# Reworking an antibody Fv against an AbfB domain-containing protein

The target, an AbfB domain-containing protein from the Terrabacteria group (possibly a single domain of it): MHLIYWQTKHYNYQLVLNKDDGTDQFKQDATFYRVQGLADSSKVSYHSYNFPTYYIRHFNYKLRIDPIATTTDKQDATFIEH

The starting Fv: VH: QVQLQESGPGLVKPSETLSLTCTVSGGSISNPEDLWGWIRQPPGKGLEWIGSISAADITFYNPSLKSRVTISVDTSKNQFSLKMNSMTAADTAVYYCARSGPLKSSSSGRYIYGLFDYWGQGTLVTVSS VL: QSALTQPPSVSGAPGQRVAISCTGSSANIGAGNYVHWYQQLPRTAPKLLIYGNSNRPSGVPDRFSGSQSGTSASLVITGLQPEDEADYFCQSYDRSLRAAVFGTGTKVTVL

Structure prediction before any mutation:
């Protein structure tokens, strides 16, 4: 079961938990690539499978998915992975 | 309307570096949702995606070419560029720049990514001694 | 060799229907990835013709339609016209190659 997905235009760039409905669309919406951190290459960032300019980032102690425009956006999308 | 134009030398010697620039007019390169790509077509053959870049300098490369490709962006000039090292005769092709912007599906209302909706006219690059 | 295979050529008389197949795999079309189609007129750049399997951009006539099923996609041209004589390419994303991939191309000839 994939517990994290988003729809950019319906959920206002929010990460939400939804039940897997078995569709390819849900699977792609719940899939992210783990890449080098945008602000620090020793760390990690995550971009959407089907919306590749959209990254998981923190905002006000919550997670959302946004395109990256600024250095601050890069910093907010860069995570330490334990 | 958005227009793209490739520029650079049409002849490159073997082992040297290709350098091309794409100038964007009729629209801005600065939308962070968009990707700006390079695609090539050997004479009489099909199309190969080389890589893409965002206005925030985030790059995506075809892994088969990544070791010798660098794509860069200059938003103040509304331009992005391709460098490809170690050119050989196999790299002779028409090189296109293109925009990959999202487009809305009329049936579902979702935005669709990964297409190329605007293309430059292409520039022939010949690798010859 | 190519991730997306198309017939090398198809032909039809004016007014006829032609169909172009795009055969992929579980790594691309079969993964639920969208198929896009491009028309390349002689000595010109490709032009987006169909996106997201079946959507037409503004300015593309409704005689062009696209569909997808399983690991394959199809472009259909009805009411074939002389100006439709061109090369046609499908395109998708391949998750194994981690790359945009284009089909082998199909030349449409109007008899």
């Amino acid at each position: 079961m994939h517990l994290i997905y988003w729809q950019t235009k319906h959920y206002n760039y929010q990460l939400v938990l939804n039940k897997d409905d078995g569709t390819d669309q849900f699977k792609q919406d719940a899939t992210f690539y783990r890449v080098q951190g945008l602000a620090d290459s020793s760390k990690v960032s995550y971009h959407s499978y089907n919306f590749p300019t959209y990254y998981i980032r923190h905002f006000n102690y919550k997670l959302r998915i946004d395109p990256i425009a600024t250095t601050t956006d890069k910093q907010d999308a860069t995570f330490i992975e334990h | 309307q958005v227009q793209l134009q490739e520029s650079g030398p049409g002849l490159v010697k073997p082992s040297e570096t290709l350098s091309l620039t794409c100038t964007v007019s009729g629209g801005s390169i600065s939308n962070p949702e968009d990707l700006w790509g390079w695609i090539r077509q050997p004479p009489g053959k099909g199309l190969e995606w080389i890589g893409s870049i965002s206005a925030a300098d985030i790059t995506f490369y075809n892994p088969s070419l990544k070791s010798r490709v660098t794509i860069s962006v200059d938003t103040s000039k509304n331009q992005f560029s391709l460098k490809m090292n170690s050119m050989t005769a196999a790299d002779t092709a028409v090189y296109y720049c293109a925009r990959s912007g999202p487009l809305k599906s009329s049936s579902s209302g979702r935005y669709i990514y990964g297409l190329f909706d605007y293309w430059g006219q292409g520039t022939l690059v010949t690798v010859s001694s | 060799q190519s991730a997306l295979t198309q017939p090398p050529s198809v032909s039809g008389a004016p007014g006829q229907r032609v169909a172009i197949s795009c055969t992929g795999s579980s790594a691309n079309i079969g993964a639920g990835n969208y198929v896009h189609w491009y028309q390349q007129l002689p000595r010109t750049a490709p032009k987006l013709l169909i996106y997201g399997n079946s959507n037409r951009p503004s300015g593309v006539p409704d005689r062009f339609s696209g569909s997808q099923s399983g690991t394959s996609a199809s472009l259909v041209i009805t009411g074939l016209q002389p100006e439709d004589e061109a090369d046609y390419f499908c395109q998708s994303y391949d998750r194994s190659l981690r790359a945009a991939v284009f089909g082998t191309g199909t030349k449409v000839t109007v008899l």

Numbering runs sequentially along each chain. Antibody residues carry a VH or VL label, and unlabelled residues belong to the target. All structures, and all gains, losses and ties in binding, were computed rather than measured.

The site centered on a target loop containing Y49, F51, P52, T53 and Y54. Around it lay a polar helical patch (D24, Q25, Q28, D29), the strand residues Y33 and Y55, and the loop stretch P67, I68 and A69. VH covered the surface from F51 to A69 and formed a salt bridge to D29, while VL met Q28, Y33 and Y49.

Each variant was built from the working design, meaning the best one so far, and compared with it.

## VH A56D + VL N33W + VL Y93M + VL R95L

Against the target, this form was predicted to perform far worse than the starting design. It had no reliable pose, so the explanation rests on the old contacts. VL N33 had hydrogen bonded to Q28 and Y49, and VL Y93 to Y33, bonds that tryptophan and methionine are poorly suited to reproduce. Aspartate at VH 56 also placed a charge where alanine had met the nonpolar I68 and A69.

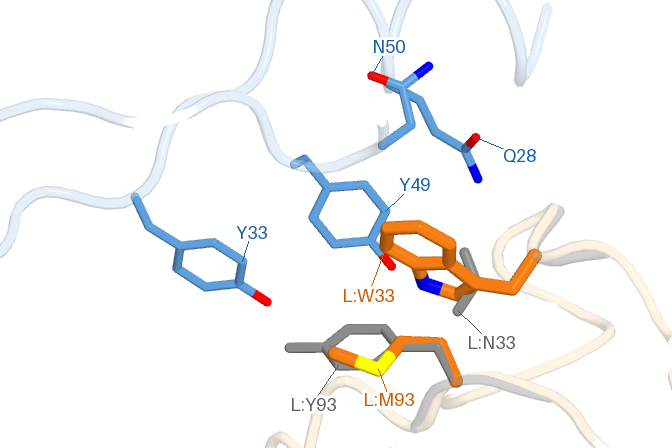
VL N33W and VL Y93M overlaid on the earlier pose near Q28, Y33 and Y49, with old side chains gray, new ones orange and target residues blue. Dashes in these pictures mark polar contacts in a single prediction; the text follows the consensus of the predictions, so the two can differ.

## VH S105T + VH Y113F + VL R95I

These replacements compromised predicted affinity. In CDR-H3, VH F113 kept the tyrosine's packing on F51 and P52 but lost Y54, while VH 105 made no lasting contact either way. VL I95 still leaned on Y49. Elsewhere, VH Y111 gained F51, but VL A31 lost its bond to Q28 and VL R98 left Y33. Those losses may have outweighed the gain.

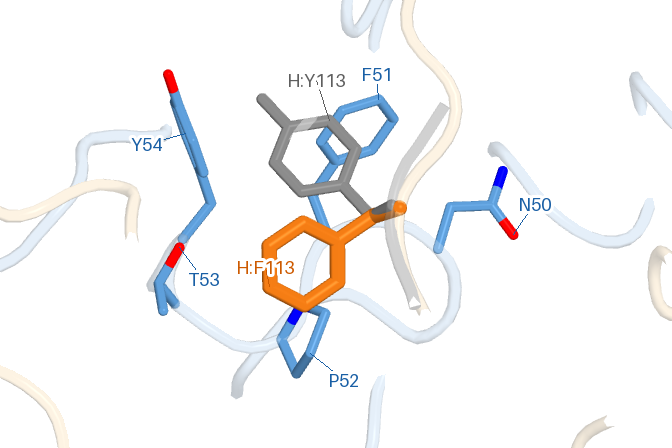
VH Y113F beside F51, P52 and Y54.

## VH D34H + VH A56L + VH Y113S + VL Y34K

This combination appeared to impair modelled binding severely, and no dependable pose emerged. Serine removed the VH 113 ring that had covered F51, P52 and Y54, and leucine added bulk at VH 56, beside I68 and A69. Either is a plausible cause, since VH D34 and VL Y34 had only grazed the target.

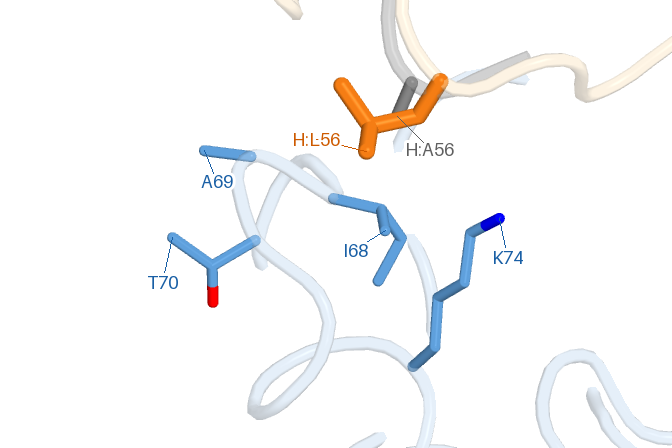
VH A56L near I68, A69 and K74.

## VH Y111Q + VH Y113F

Built from the starting Fv, this variant was the stronger predicted binder and became the working design. VH Y111 had rested against K9, whereas glutamine hydrogen bonded to Y13 and packed on F51. A flexible amide can both lie along a ring and reach a polar partner, which may explain the gain. VH F113 held F51, P52 and Y54 this time, showing that this packing did not need the hydroxyl.

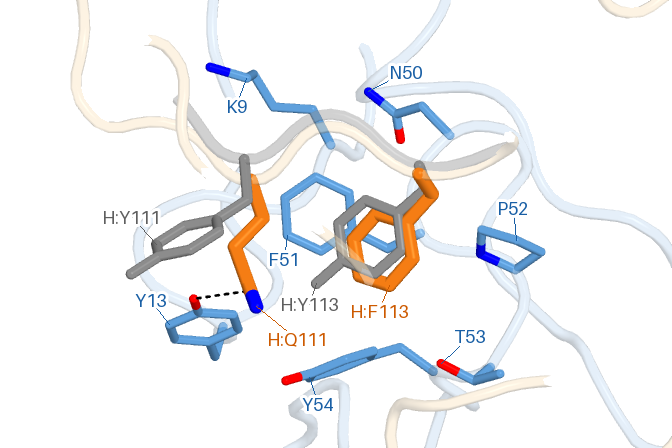
VH Y111Q and VH Y113F among K9, Y13, F51, P52 and Y54.

## VH E33F + VL G32A + VL Y34E + VL Y93W

Versus the working design, this variant was expected to be a much weaker binder. Its placement on the target was uncertain. VH E33, in CDR-H1, had hydrogen bonded to Y54, which a phenylalanine side chain cannot do, and tryptophan removed the VL Y93 hydroxyl available to Y33. Losing polar anchors on both chains may have been too costly.

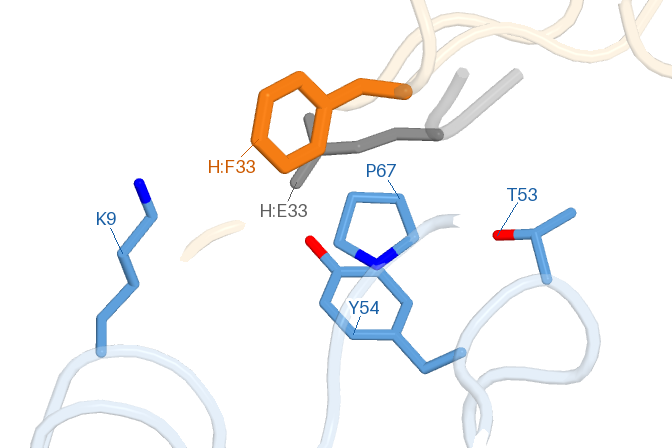
VH E33F near T53, Y54 and P67.

## VH P32A + VH A55Y + VL Y93F

With these replacements, computed binding went down. VH A32 preserved the proline's contacts with P67 and A69, and VH Y55 newly reached A69. In CDR-L3, VL F93 still packed on Y49 but had no hydroxyl to bond with Y33. That missing bond is the most visible suspect, though it was not tested alone.

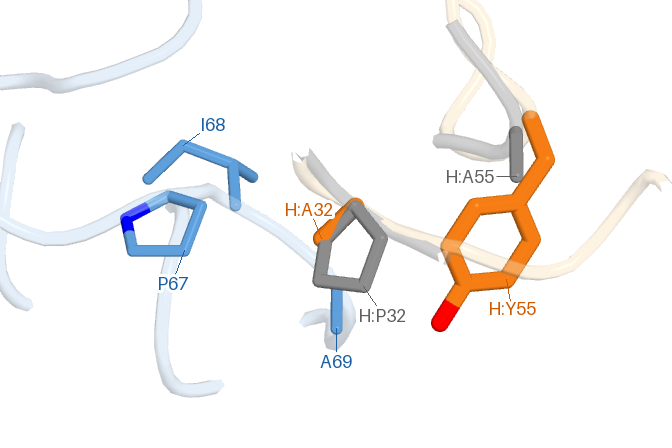
VH P32A and VH A55Y beside P67, I68 and A69.

## VH A55V + VL G32K + VL R95Y

This form was predicted to outperform the working design, and it took over that role. VL R95 had by then only brushed Y33 and Y49, while tyrosine packed on Y49, plausibly a better match for an aromatic surface. VL K32 kept the backbone bond to Q28 and added contact with the acidic D24. VH V55 just reached I68, and VH R110 picked up F51. Any of these could have contributed.

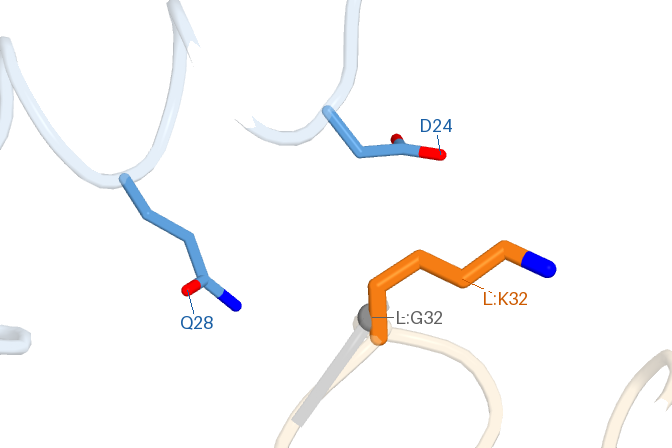
VL G32K next to D24 and Q28.

## VH F60D + VH S105D + VH G114R + VL K32G

These replacements boosted predicted affinity and were all carried forward. Glycine at VH 114 had made no steady contact, but arginine hydrogen bonded to the Y49 backbone and packed on P52. Its long chain and hydrogen-donating tip suit a loop offering both a proline ring and backbone carbonyls, making it the likeliest source of the gain.

Neither new aspartate engaged the target persistently, and VH 60 gave up H47. Returning VL 32 to glycine dropped D24 but kept the bond to Q28.

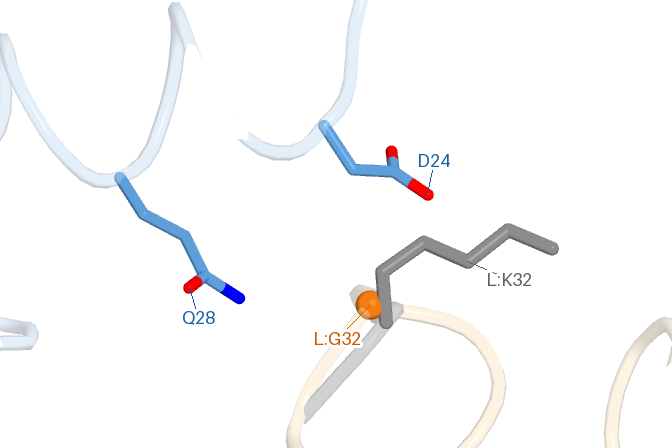
VL K32G next to D24 and Q28.

## VH I58P + VL A31F

This pair appeared to impair computed binding badly, leaving no trustworthy pose. VH I58, in CDR-H2, had nestled against the hydrophobic L38, Y55 and I68. Proline offers less reach and constrains the backbone. VL A31 had bonded to Q28 through its main chain, and a large ring may have crowded that close approach.

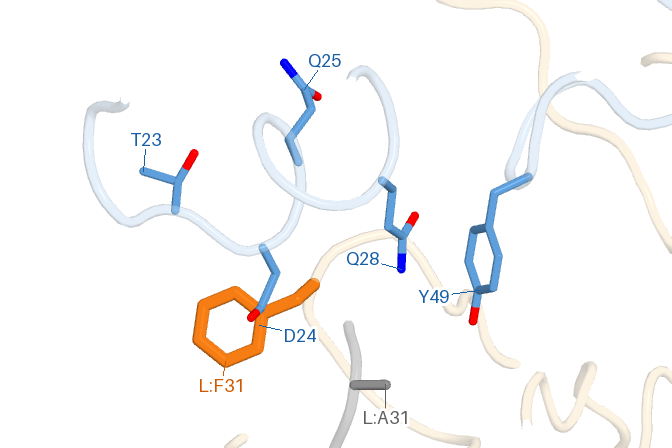
VL A31F overlaid on the earlier pose near D24, Q25, Q28 and Y49.

## VH P32Y + VH D34Y + VH F113Y + VL Y93N

Made from the working design, this variant was by far the weaker predicted binder. VH Y32 traded P67 for I68 and bonded to the A69 backbone, but neighboring VH E33 lost Y54 and P67. VH Y34, like the aspartate, hardly met T53. VH Y113 also lost Y54, and the short VL N93 missed Y33 and only skimmed Y49. The added contacts apparently could not repay the loss of established ones.

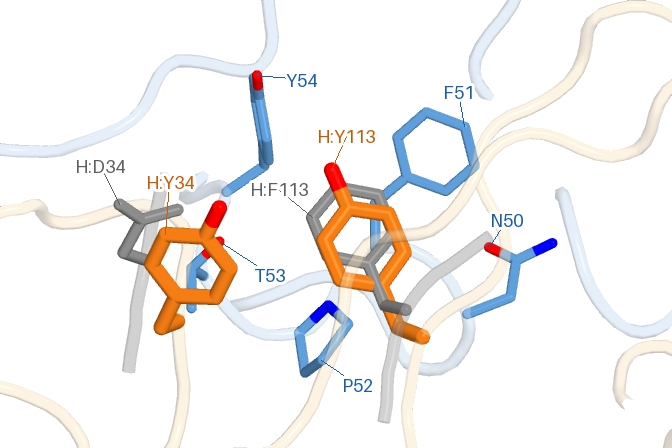
VH F113Y and VH D34Y along the loop from N50 to Y54.

## VH R110Y + VH F113K

Compared with the working design, this variant was expected to bind much more weakly. No convincing pose was found. VH R110 had formed the salt bridge with D29 and a hydrogen bond to Q25, and tyrosine cannot supply that charge. Lysine at VH 113 meanwhile put a flexible, charged chain where a ring had covered F51, P52 and Y54.

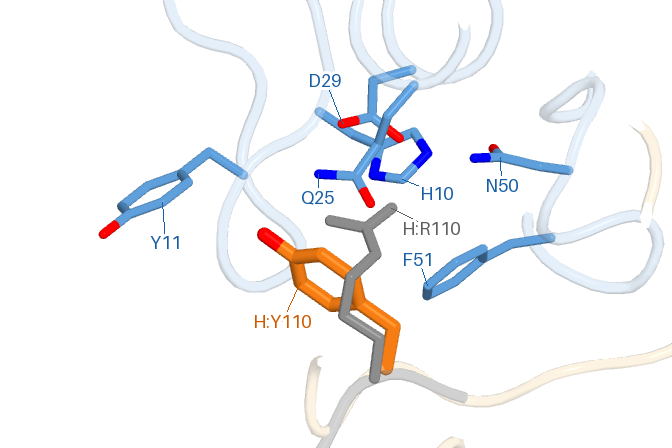
VH R110Y overlaid on the earlier pose near Q25, D29 and F51.

## VH P32L + VH E33Y + VH A56V + VH R114M

Here modelled binding fell sharply. VH L32 retained P67 and A69, and VH Y33 kept the glutamate's packing but not its hydrogen bond to Y54. VH V56 moved from I68, A69 and K74 to L38 and Y55, while VH I58 lost Y55 and I68, suggesting that even modest bulk at VH 56 displaced its neighbor. VH M114 lost the bond to Y49 and scarcely reached P52.

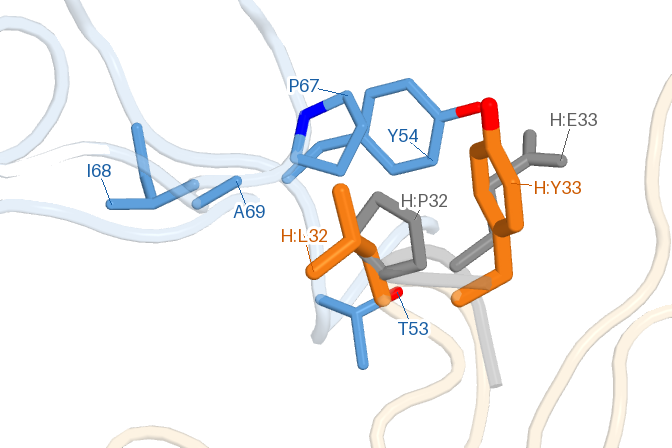
VH E33Y and VH P32L near T53, Y54, P67 and A69.

## VH P32L + VH F113Y + VL Y93H

Against the target, this form was predicted to do far worse than the working design. VH L32 matched the proline's contacts, and VL H93 kept both the bond to Y33 and the packing on Y49. However, VH Y113 lost Y54, VH E33 lost T53 and P67, and VH Q111 lost Y13. Changes that looked conservative locally seem to have disturbed the surrounding fit.

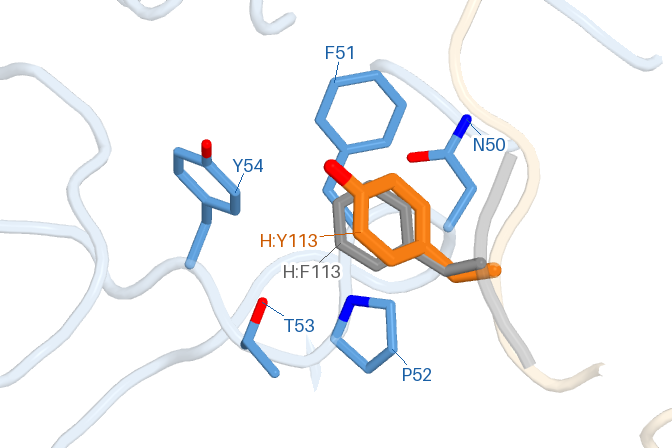
VH F113Y beside F51, P52 and Y54.

## VH F113Y + VH R114S + VL Y93F + VL Y95F

These replacements heavily compromised expected affinity. VH Y113 kept the phenylalanine's partners, and both new VL rings still packed on Y49. Yet VH S114 made no bond to the Y49 backbone, VL F93 could not hydrogen bond to Y33, and VH Q111 let go of Y13 and F51. Aromatic packing apparently did not compensate, even with a new bond from VL R98 to H47.

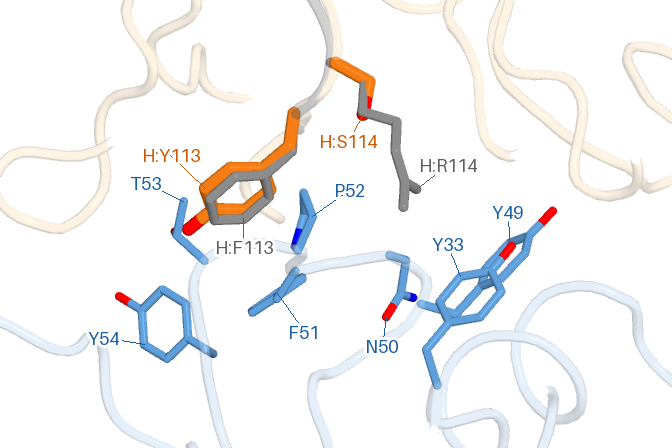
VH F113Y and VH R114S along the loop from Y49 to Y54.

## VH L35D + VH A56I

This pair appeared to weaken predicted binding greatly, and the antibody shifted on the target. VH L35 had packed on T53 and VH A56 had sat against I68 and A69, but neither new residue held a contact. As with valine at VH 56, VH I58 lost Y55 and I68, again hinting that space was tight.

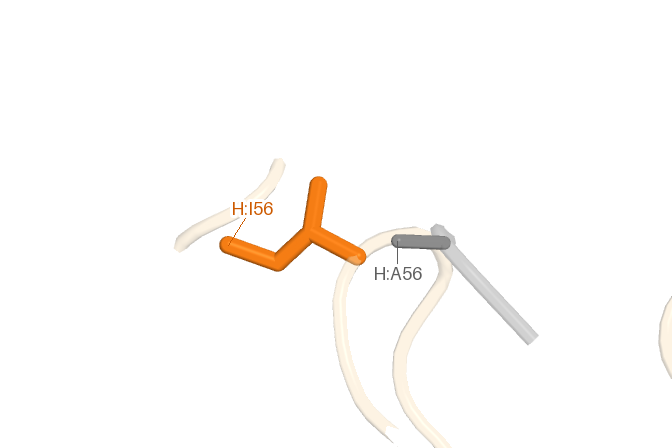
VH A56I with the old binder overlaid on the new pose, and no target residue close enough to draw.

## VL G30Y + VL G32N + VL N33W

This CDR-L1 variant of the working design was the weaker binder in the model. Where glycine had only grazed D24, VL Y30 spread across D24, K27, Q28 and Y49 and bonded to T31. VL N32 kept the backbone bond to Q28. But VL W33 lost the asparagine's hold on Q28 and Y49, VL A31 lost Q28, and VL Y93 lost its bond to Y33. The new surface probably did not make up for that polar network.

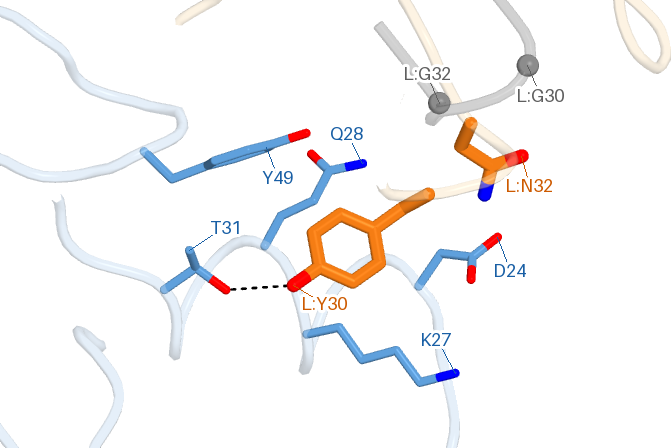
VL G30Y and VL G32N near D24, K27, Q28, T31 and Y49, with the old binder overlaid on the new pose.

## VH Q111Y + VH R114N + VL R98P

Versus the working design, this variant was predicted to be the weaker binder. VH Y111 only brushed Y13 and F51, lacking the glutamine's hydrogen bond. VH N114 made only glancing contact with Y49 and P52, consistent with that position needing arginine's reach. VL P98 added no more than a faint touch on Y33.

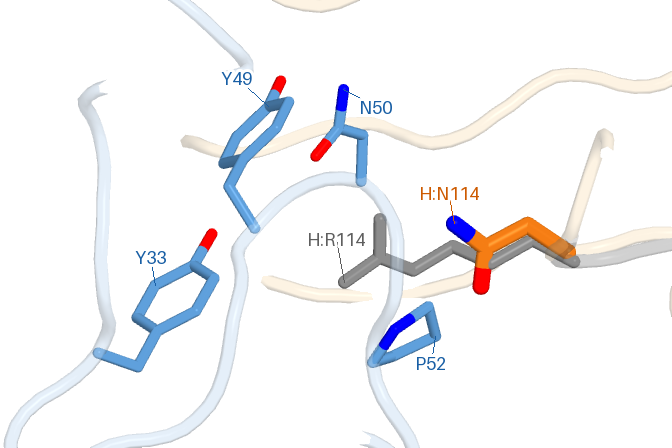
VH R114N near Y49, N50 and P52.

## The final design

The best design overall carried VH A55V + VH F60D + VH S105D + VH Y111Q + VH Y113F + VH G114R + VL R95Y. It was predicted to bind far better than the starting Fv, with a confidently modelled interface.

Its sequence: VH: QVQLQESGPGLVKPSETLSLTCTVSGGSISNPEDLWGWIRQPPGKGLEWIGSISVADITDYNPSLKSRVTISVDTSKNQFSLKMNSMTAADTAVYYCARSGPLKDSSSGRQIFRLFDYWGQGTLVTVSS VL: QSALTQPPSVSGAPGQRVAISCTGSSANIGAGNYVHWYQQLPRTAPKLLIYGNSNRPSGVPDRFSGSQSGTSASLVITGLQPEDEADYFCQSYDYSLRAAVFGTGTKVTVL

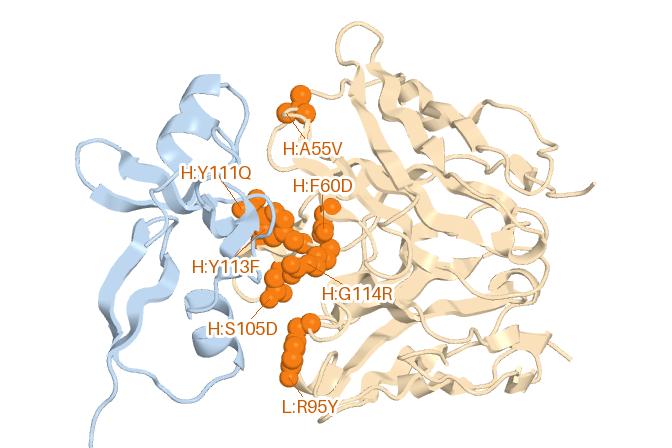
The final complex, with the target pale blue, the binder pale orange and side chains that differ from the start as orange spheres.

## What this target wants from a binder

The predictions favored a CDR-H3 that mixed packing with well-placed polar groups: arginine at VH 110 for Q25 and D29, glutamine at VH 111 for Y13 and F51, phenylalanine at VH 113 over F51, P52 and Y54, and arginine at VH 114 for the Y49 backbone. Elsewhere they favored glutamate at VH 33 for Y54, nonpolar residues at VH 32, VH 35 and VH 58, and a small alanine at VH 56.

In VL, they favored backbone bonds from VL 31 and VL 32 to Q28, asparagine at VL 33 bridging Q28 and Y49, and tyrosines at VL 93 and VL 95 against Y49, with VL 93 also bonding to Y33.

Every variant that enlarged VH A56, replaced VL Y93 or removed VH R114 did worse in the predictions. Because replacements always came in groups, these are patterns rather than isolated effects. They argue against crowding VH 56, and against trading an existing hydrogen bond or salt bridge for a bulky aromatic side chain.